# Shaping a nanobody against YwaC

The target is the GTP pyrophosphokinase YwaC from Lachnospiraceae, or possibly one domain of it. Its binding site spans helices and neighbouring loops, where hydrophobic side chains lie among charged ones.

Target sequence: MNEQLLKMNGLSVKILDMLSFESHLGMGYEFTTENIQTYLNDVAGVRIVCAFIYDIYMISDLITQQDDIKVIEIKDYIKNPKSNGYRSYHMIVEIPVFFAKGKTPMRVELQIRTNGMDFWATLEHQLRYKKGIEEMPGYDEISEEILHSARAIIEADNEMQRIKDKIGMFHEI

Starting nanobody: QLQLVESGGGLVQAGGSMRLSCAASRNIRGLKIGWHRQAPGKQRELVAKILVSYEEYADSVKGRFTISRDNTKNTVYLQMNSLKVEDTAVYYCAATNLRRGETYWGQGTQVTVSS

Predicted complex (target, then binder):
Amino acid sequence: MNEQLLKMNGLSVKILDMLSFESHLGMGYEFTTENIQTYLNDVAGVRIVCAFIYDIYMISDLITQQDDIKVIEIKDYIKNPKSNGYRSYHMIVEIPVFFAKGKTPMRVELQIRTNGMDFWATLEHQLRYKKGIEEMPGYDEISEEILHSARAIIEADNEMQRIKDKIGMFHEI
Amino acid sequence: QLQLVESGGGLVQAGGSMRLSCAASRNIRGLKIGWHRQAPGKQRELVAKILVSYEEYADSVKGRFTISRDNTKNTVYLQMNSLKVEDTAVYYCAATNLRRGETYWGQGTQVTVSS
């Protein structure tokens, strides 16, 4: 197994271990494997897909509380979306990973998003991969329609989060 | 168990600004904190909420009010700008444990906006 493959495996183990623990706050939130998926690539990028908007921020908070993780930079594209409508939560961190020869710090970009945000990002990328699309007739209208679809996705995410909150309050009040 | 104490209310002229504070007796990291208000003769309504760095606002206050938190002081703030007479209400701080669904309320602070 080459060194690059070993680094990828070590990173996966660390991310999964981190996500399997309850919050340091003791009041707890739990993440389930049904609602969290991780995707690793060999350029030290990790995409974390979760079910609800609040999950994104709770995952971020959990990461910042880890003693052995150094947070380099946070870009909240949910609060401040990109001009095309892209929404995601990005963290650049240094994570200790374990290889056969011991612990090594690894710089990683974490991209944390809901299923809806990931769906939109994947499809938008496919629609824009052709060169010259910006020069086609009607591109400005198409670009605005793509942006409108991003707003629809975030509205759905917000509604589902509100519904979850209502159900949780009913059961605990 | 968790105690919330609001402060910073009072009388202000329309167009003015005011900042409310909500001090917690314990660590509020990981809790969803919200400001609610109840005007005379009206039902209590959500004004703003914050979870970690995620913020949400009622349509009636967007662009005028800002919620923020200082975890080192266990305090949440509501900055209210461009105040209107319609903003007159008792403002309540609330903290929710999302896992358990438990909500704790403060006693409220009066905000009065005069024309």

None of these nanobodies has been made or assayed, so all structures and binding effects are predictions. Numbering is sequential along each chain and follows no antibody scheme. Target residues are marked as such, and all others are the nanobody's.

At the start, all three binding loops (CDRs) reach the target. In CDR1, Arg29 forms a salt bridge with target Asp61. In CDR2, Lys49 pairs with target Asp165, while hydrophobic neighbours cover target Tyr54, Tyr57 and Met58. CDR3 adds Leu98 and Arg99. Each mutant is built from, and compared with, the best design so far, called the parent.

## Around the target's tyrosines

What happens with Lys32 to Leu in CDR1, Tyr54 to Met in CDR2 and Gly101 to Asn in CDR3?

Result: Predicted affinity increases, and this mutant becomes the parent. Leu32 gives up the lysine's salt bridge to target Asp165 and only grazes target Tyr54. Met54 stays against target Tyr54 and Tyr57 but loses target Ile53, and position 101 remains peripheral. These contacts do not explain the gain.

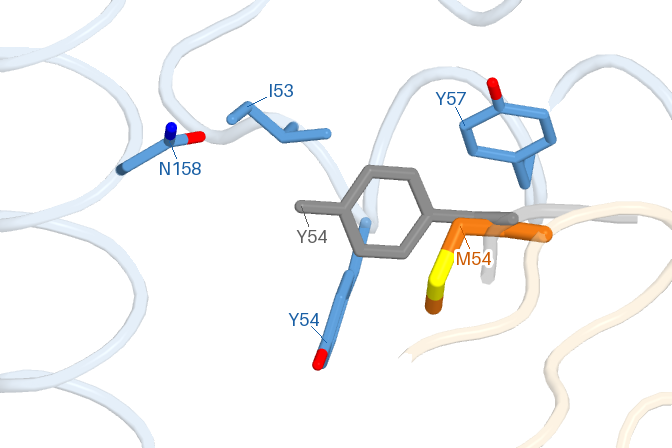
Tyr54 to Met near target Ile53, Tyr54 and Tyr57, with the old side chain gray, the new one orange and target residues blue. These views use one predicted model apiece and draw its polar contacts as dashes; only those that persist from model to model count as bonds in the text.

How do Lys49 to Tyr, Glu55 to Asp and Arg99 to Tyr fare?

Result: Computed binding goes down sharply, and no reliable pose emerges. In the parent, Lys49 bonds to target Asp165 and Tyr54, Glu55 brushes target Lys79, and Arg99 lies against target Met58. Tyrosine cannot form the lysine's salt bridge, which may account for part of the loss.

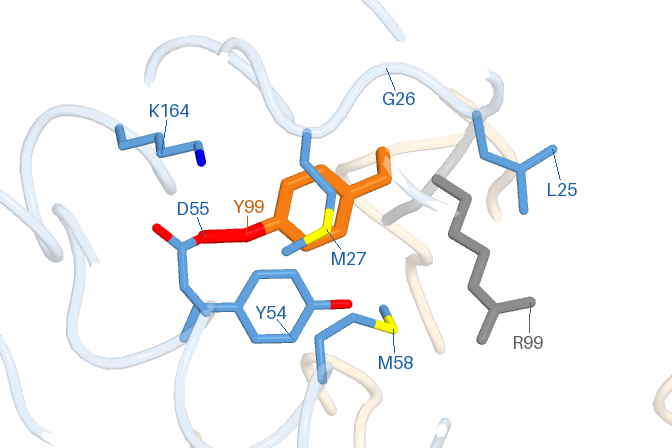
Arg99 to Tyr near target Met27, Asp55 and Met58.

What follows from Arg29 to Glu with Ser53 to Ile?

Result: Predicted affinity decreases greatly, leaving the binding geometry uncertain. Glutamate would put a negative charge beside target Asp61, the arginine's partner, so repulsion is plausible. Isoleucine might also crowd CDR2 where Ser53 makes a backbone hydrogen bond with target Lys79.

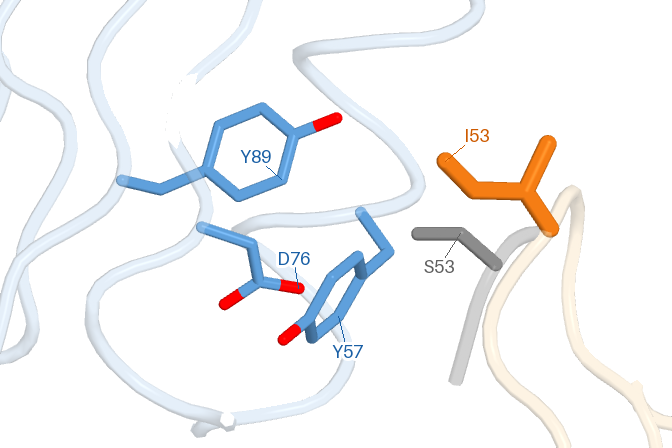
Ser53 to Ile near target Tyr57, Asp76 and Tyr89.

What about Ser53 to Thr with Met54 to Tyr?

Result: Computed binding is about the same, so the parent stays. Thr53 preserves the backbone bond with target Lys79. Tyr54 keeps both target tyrosines and regains target Ile53, while Leu98 loses target Met58. The gain and loss may offset each other.

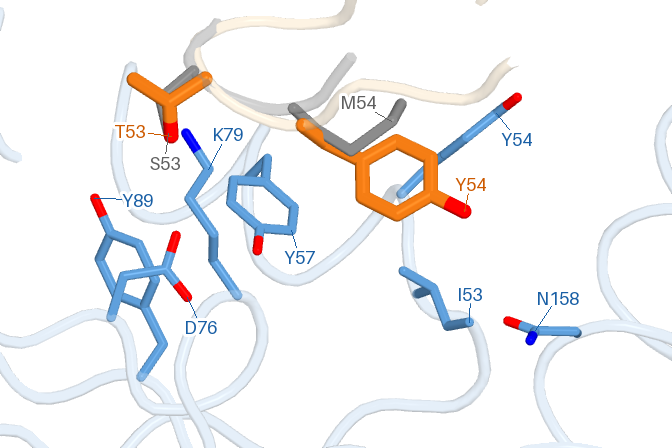
Met54 to Tyr and Ser53 to Thr near target Ile53, Tyr54, Tyr57 and Lys79.

Where do Leu32 to Tyr, Lys49 to Leu and Ser53 to Gly lead?

Result: There is a large decrease in predicted affinity, with no dependable structure to inspect. Leucine can supply neither Lys49's salt bridge to target Asp165 nor its hydrogen bond to target Tyr54. Added bulk at 32 and a more flexible backbone at 53 could contribute too.

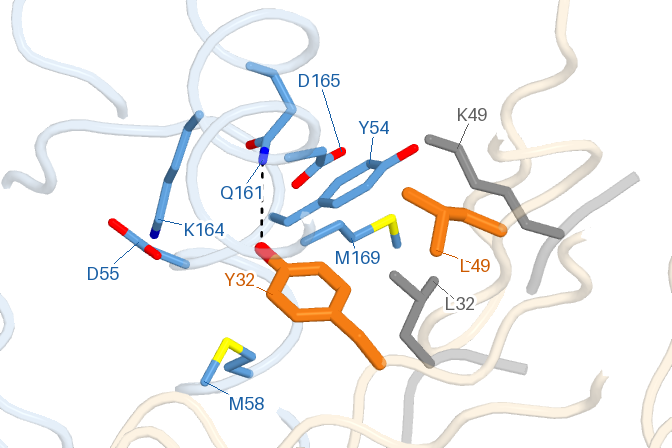
Leu32 to Tyr and Lys49 to Leu near target Tyr54, Asp165 and Met169.

## The helix around target Asp61 and the flanking loops

What is the effect of Gly30 to Asn with Thr103 to Asp?

Result: Computed binding goes down, and the mutant's placement is unclear. The parent's Gly30 only skims target Asp61, whereas Thr103 in CDR3 hydrogen bonds to target Glu172. An aspartate there may repel that glutamate.

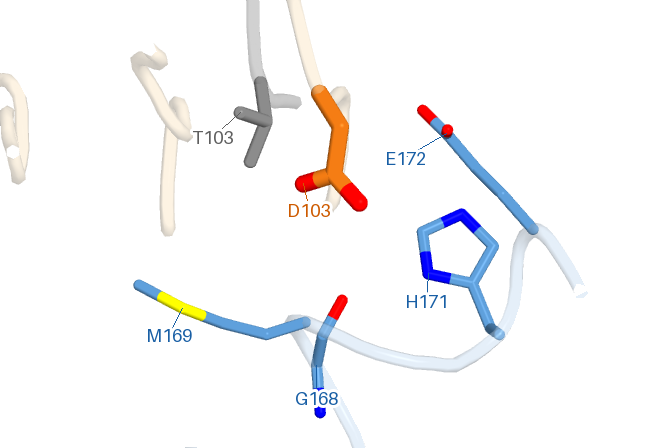
Thr103 to Asp near target Gly168, His171 and Glu172.

How does the interface respond to Gly30 to Tyr and Leu51 to Phe?

Result: Predicted affinity increases, and both replacements carry forward. Where glycine has no side chain, Tyr30 lies against target Met27, Met58, Asp61 and Leu62 and hydrogen bonds to that aspartate. A ring with a polar tip seems well suited to this greasy patch with an acidic edge. Phe51 keeps target Tyr54 and trades target Tyr57 for Met58.

The nanobody also shifts, bringing Leu32 against target Asp165 and Met169, and Thr96 against target Gly168. Lys49 loses its hydrogen bond to target Tyr54, and Leu98 leaves target Met58. Neither replacement can take sole credit.

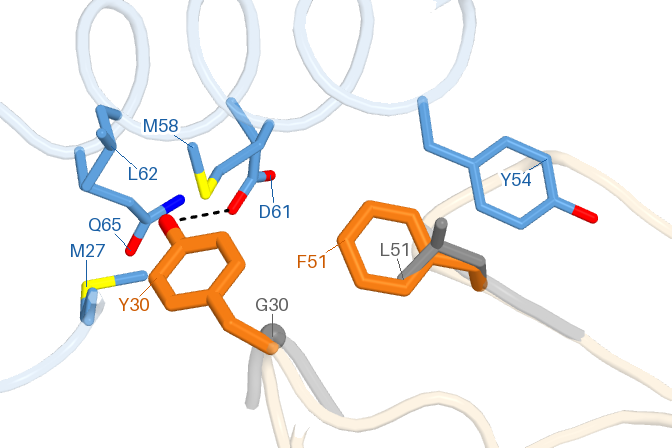
Gly30 to Tyr and Leu51 to Phe near target Met27, Tyr54, Met58 and Asp61, with the old binder laid onto the new pose.

What do Tyr30 to Ile, Val52 to Pro and Arg99 to Thr do together?

Result: Computed binding goes down steeply, and the complex cannot be modelled reliably. Isoleucine lacks Tyr30's ring and hydroxyl, and proline may distort CDR2 where Val52 meets target Tyr57 and Asp61. Threonine might also fall short of target Tyr29, which Arg99 now touches.

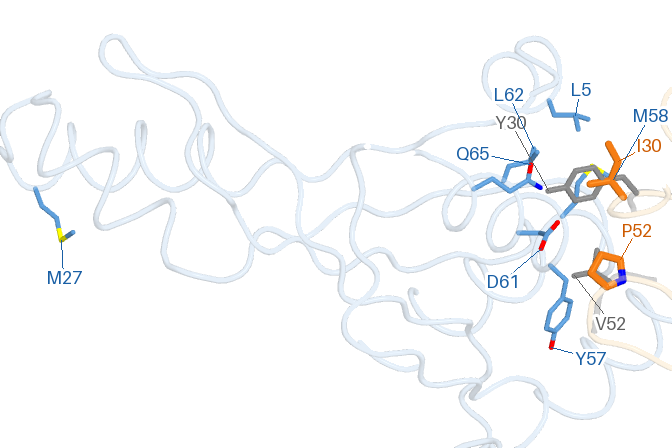
Tyr30 to Ile and Val52 to Pro near target Tyr57, Met58, Asp61 and Leu62.

How about Tyr30 to Arg with Leu32 to Trp?

Result: Predicted affinity decreases markedly, with no trustworthy pose. Arginine could in principle pair with target Asp61, but probably suits the adjoining hydrophobic patch less well. Tryptophan may be too large for Leu32's place beside target Asp165 and Met169.

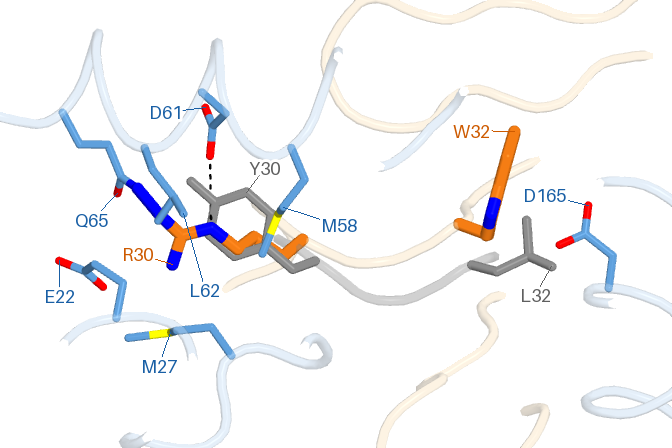
Tyr30 to Arg and Leu32 to Trp near target Met58, Asp61 and Asp165.

What comes of Arg29 to Glu, Tyr30 to Asn and Arg100 to His?

Result: Computed binding goes far down, and the new contacts are unresolved. Arg100 has no lasting target contact, so suspicion falls on CDR1. There the mutant reverses the charge facing target Asp61 and removes the ring covering target Met58 and Leu62.

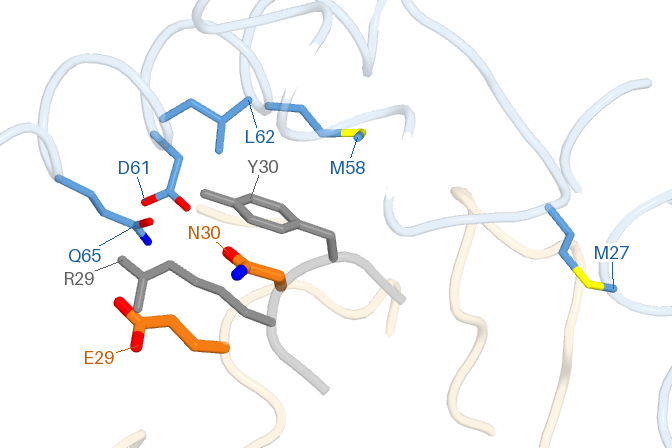
Tyr30 to Asn and Arg29 to Glu near target Met58, Asp61 and Gln65.

## CDR2 and its neighbours

What happens with Ser53 to Met and Met54 to Gly?

Result: A steep decrease in predicted affinity follows, without a convincing pose. Glycine removes the side chain resting on target Tyr54 and Tyr57. Together, the replacements may also unsettle the backbone that bonds with target Lys79.

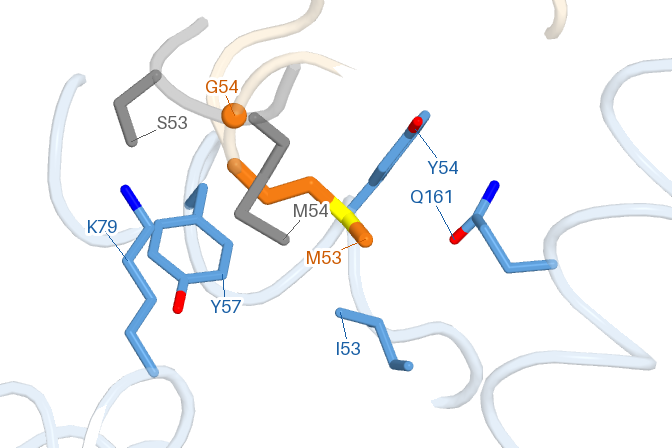
Ser53 to Met and Met54 to Gly near target Tyr54, Tyr57 and Lys79, with the mutant laid onto the parent's pose.

How do Tyr30 to Phe and Met54 to Asp compare with the parent?

Result: Computed binding goes down heavily, and the arrangement is uncertain. Phenylalanine keeps the ring but lacks the hydroxyl for bonding to target Asp61. Aspartate puts a short, charged group where methionine covers the target's tyrosines. Either could be costly.

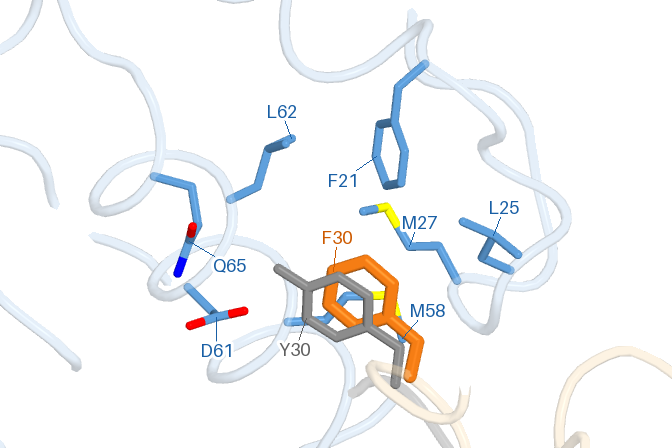
Tyr30 to Phe near target Met27, Met58, Asp61 and Leu62.

What about Lys49 to Arg, Phe51 to Trp and Arg99 to Lys?

Result: Predicted affinity decreases sharply, and no clear binding mode appears. Each replacement keeps its chemical class, which suggests that shape matters. Arginine may fit poorly at target Asp165, tryptophan may crowd target Tyr54 and Met58, or lysine may sit differently against target Tyr29.

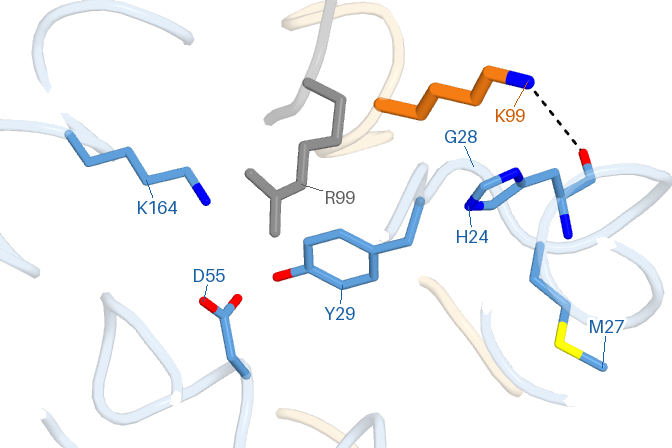
Arg99 to Lys near target Gly28, Tyr29 and Asp55.

Where do Ser53 to Thr, Met54 to Tyr and Asn101 to Ser take the design?

Result: Computed binding goes down. The backbone bond with target Lys79 survives, Tyr54 adds target Ile53, and Leu32 and Leu98 gain target Tyr54. However, Ser101 hardly reaches target Gly168, where Asn101 rests, and Trp105 loses target His171. Since the same CDR2 pair is about neutral in an earlier parent, Ser101 is a suspect, though the changed background leaves this open.

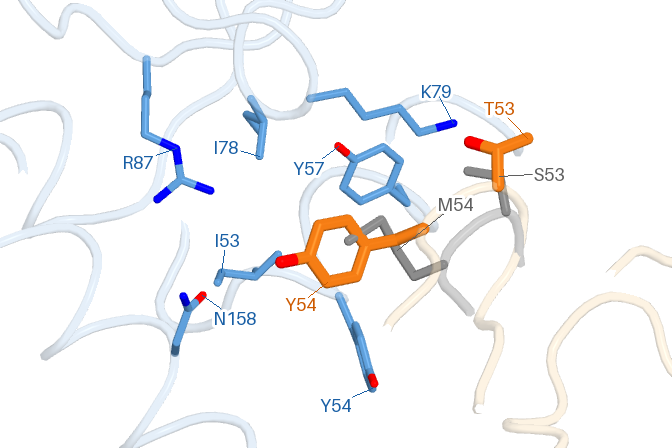
Met54 to Tyr and Ser53 to Thr near target Ile53, Tyr54, Tyr57 and Lys79.

## CDR3 and the target's C-terminal region

What is the effect of Ile33 to Val with Arg99 to Glu?

Result: Computed binding goes up, making this the parent. Position 99 leaves target Tyr29 and forms a salt bridge with target Lys164, apparently tolerating the like charge of nearby target Asp55. Neither residue at 33 holds a steady target contact, though an indirect effect is possible.

Along the target's tail, Asn101 gains target His171, Thr103 bonds backbone to backbone with that histidine, and Glu102 meets target Ile173. Thr96 loses target Met169, and Trp105 loses target His171.

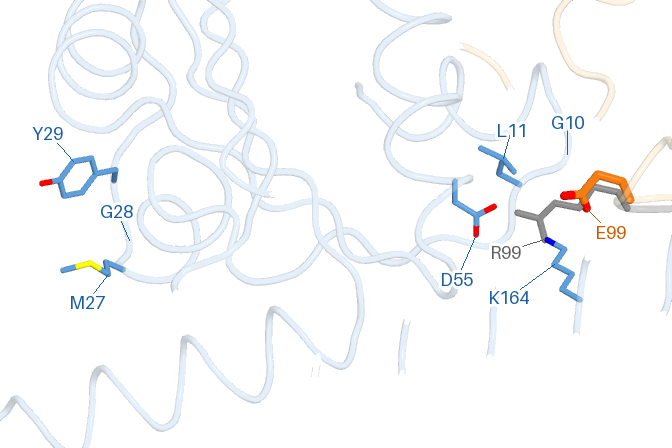
Arg99 to Glu near target Tyr29, Asp55 and Lys164.

How do Thr96 to Leu, Glu99 to Arg and Glu102 to Lys fare?

Result: Predicted affinity decreases. In a shifted pose, Leu96 keeps target Gly168 and adds target Phe170, but Arg99 exchanges the salt bridge for contact with target Gly26 and Met27. Lys102 lets go of target Ile173, Leu32 loses target Met169, and the Asn101 contact and Thr103 backbone bond with target His171 disappear. These losses seem to outweigh the added packing.

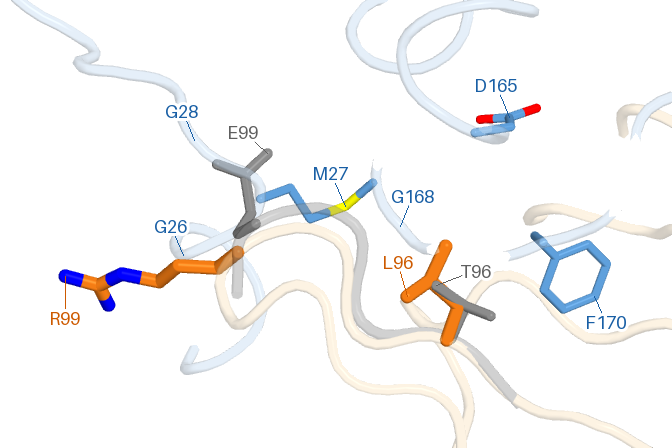
Glu99 to Arg and Thr96 to Leu near target Gly26, Met27, Gly168 and Phe170, with the old binder laid onto the new pose.

What follows from Thr96 to Leu with Glu102 to Arg?

Result: Computed binding goes down. Leu96 again reaches target Phe170, and Leu32 gains target Tyr54. Yet Arg102 loses target Ile173, Asn101 leaves target His171, and Thr103 loses its backbone bonds to both of those residues. A looser hold on the tail may be responsible.

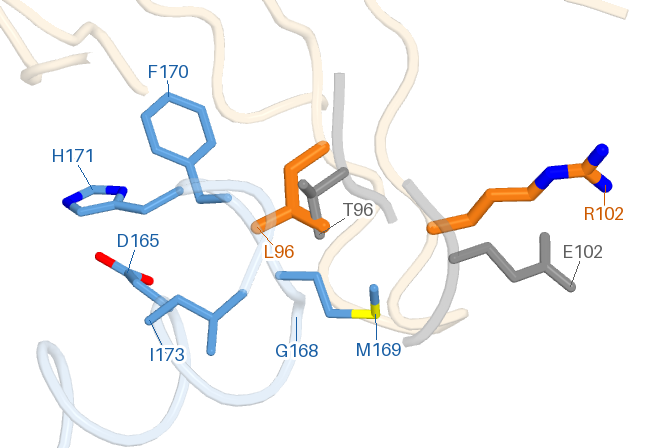
Thr96 to Leu and Glu102 to Arg near target Phe170, His171 and Ile173.

What do Thr96 to Leu, Leu98 to Phe and Glu102 to Lys do together?

Result: Predicted affinity increases, and all three are kept. The pose shifts, with Leu96 against target Asp165, Gly168 and Phe170. Phe98 keeps the leucine's contact with target Lys164 and adds target Tyr54 and Asp165. Leu32 trades target Met169 for target Tyr54 and Phe170, and framework His36 hydrogen bonds to that phenylalanine's backbone.

Lys102 leaves target Ile173 and only brushes target Gly168, while Glu99 loses both its salt bridge and its closeness to target Asp55. Leu96 and Lys102 also occur in a losing mutant, so Phe98 may enable this more extensive hydrophobic packing, although no mutant tests it alone.

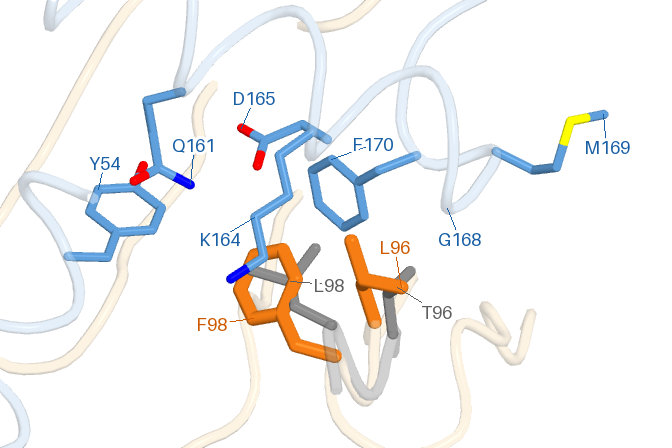
Leu98 to Phe and Thr96 to Leu near target Tyr54, Lys164, Asp165 and Phe170.

## The whole interface

This last mutant is the best design, with predicted affinity far above the start and a confidently modelled interface. It carries Tyr30, Leu32, Val33, Phe51, Met54, Leu96, Phe98, Glu99, Asn101 and Lys102.

Final nanobody: QLQLVESGGGLVQAGGSMRLSCAASRNIRYLLVGWHRQAPGKQRELVAKIFVSMEEYADSVKGRFTISRDNTKNTVYLQMNSLKVEDTAVYYCAALNFERNKTYWGQGTQVTVSS

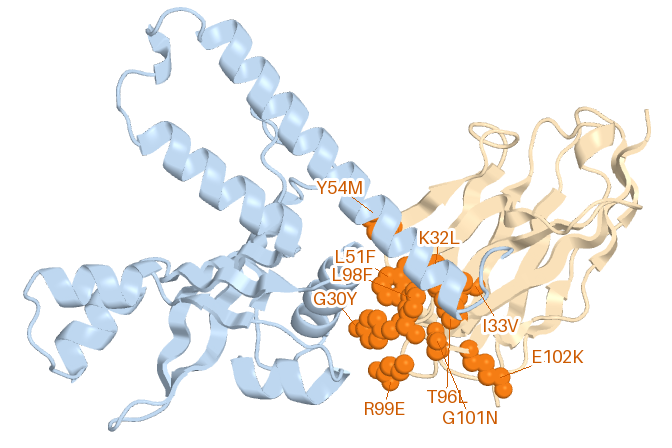
The final complex, with the target pale blue, the nanobody pale orange and side chains that differ from the start as orange spheres.

The predictions favor a hydrophobic centre with polar anchors. Tyr30 covers target Met58 and Leu62 while bonding to target Asp61. Phe51, Val52 and methionine at 54 (or tyrosine, in one background) cover the target's tyrosines. Leu32, Leu96 and aromatic Phe98 span the surface from target Tyr54 to Phe170. Positive Arg29 and Lys49 pair with target Asp61 and Asp165 respectively, while small polar Ser53 and Thr103 bond to target Lys79 and Gly168.

The predictions disfavor mutants with acids at 29, 54 or 103, glycine or proline at 52 to 54, bulky residues at 53, larger rings at 32 or 51, or replacements for Tyr30 or Lys49. Each of these changes comes with others, so the warnings apply most firmly to the combinations tried.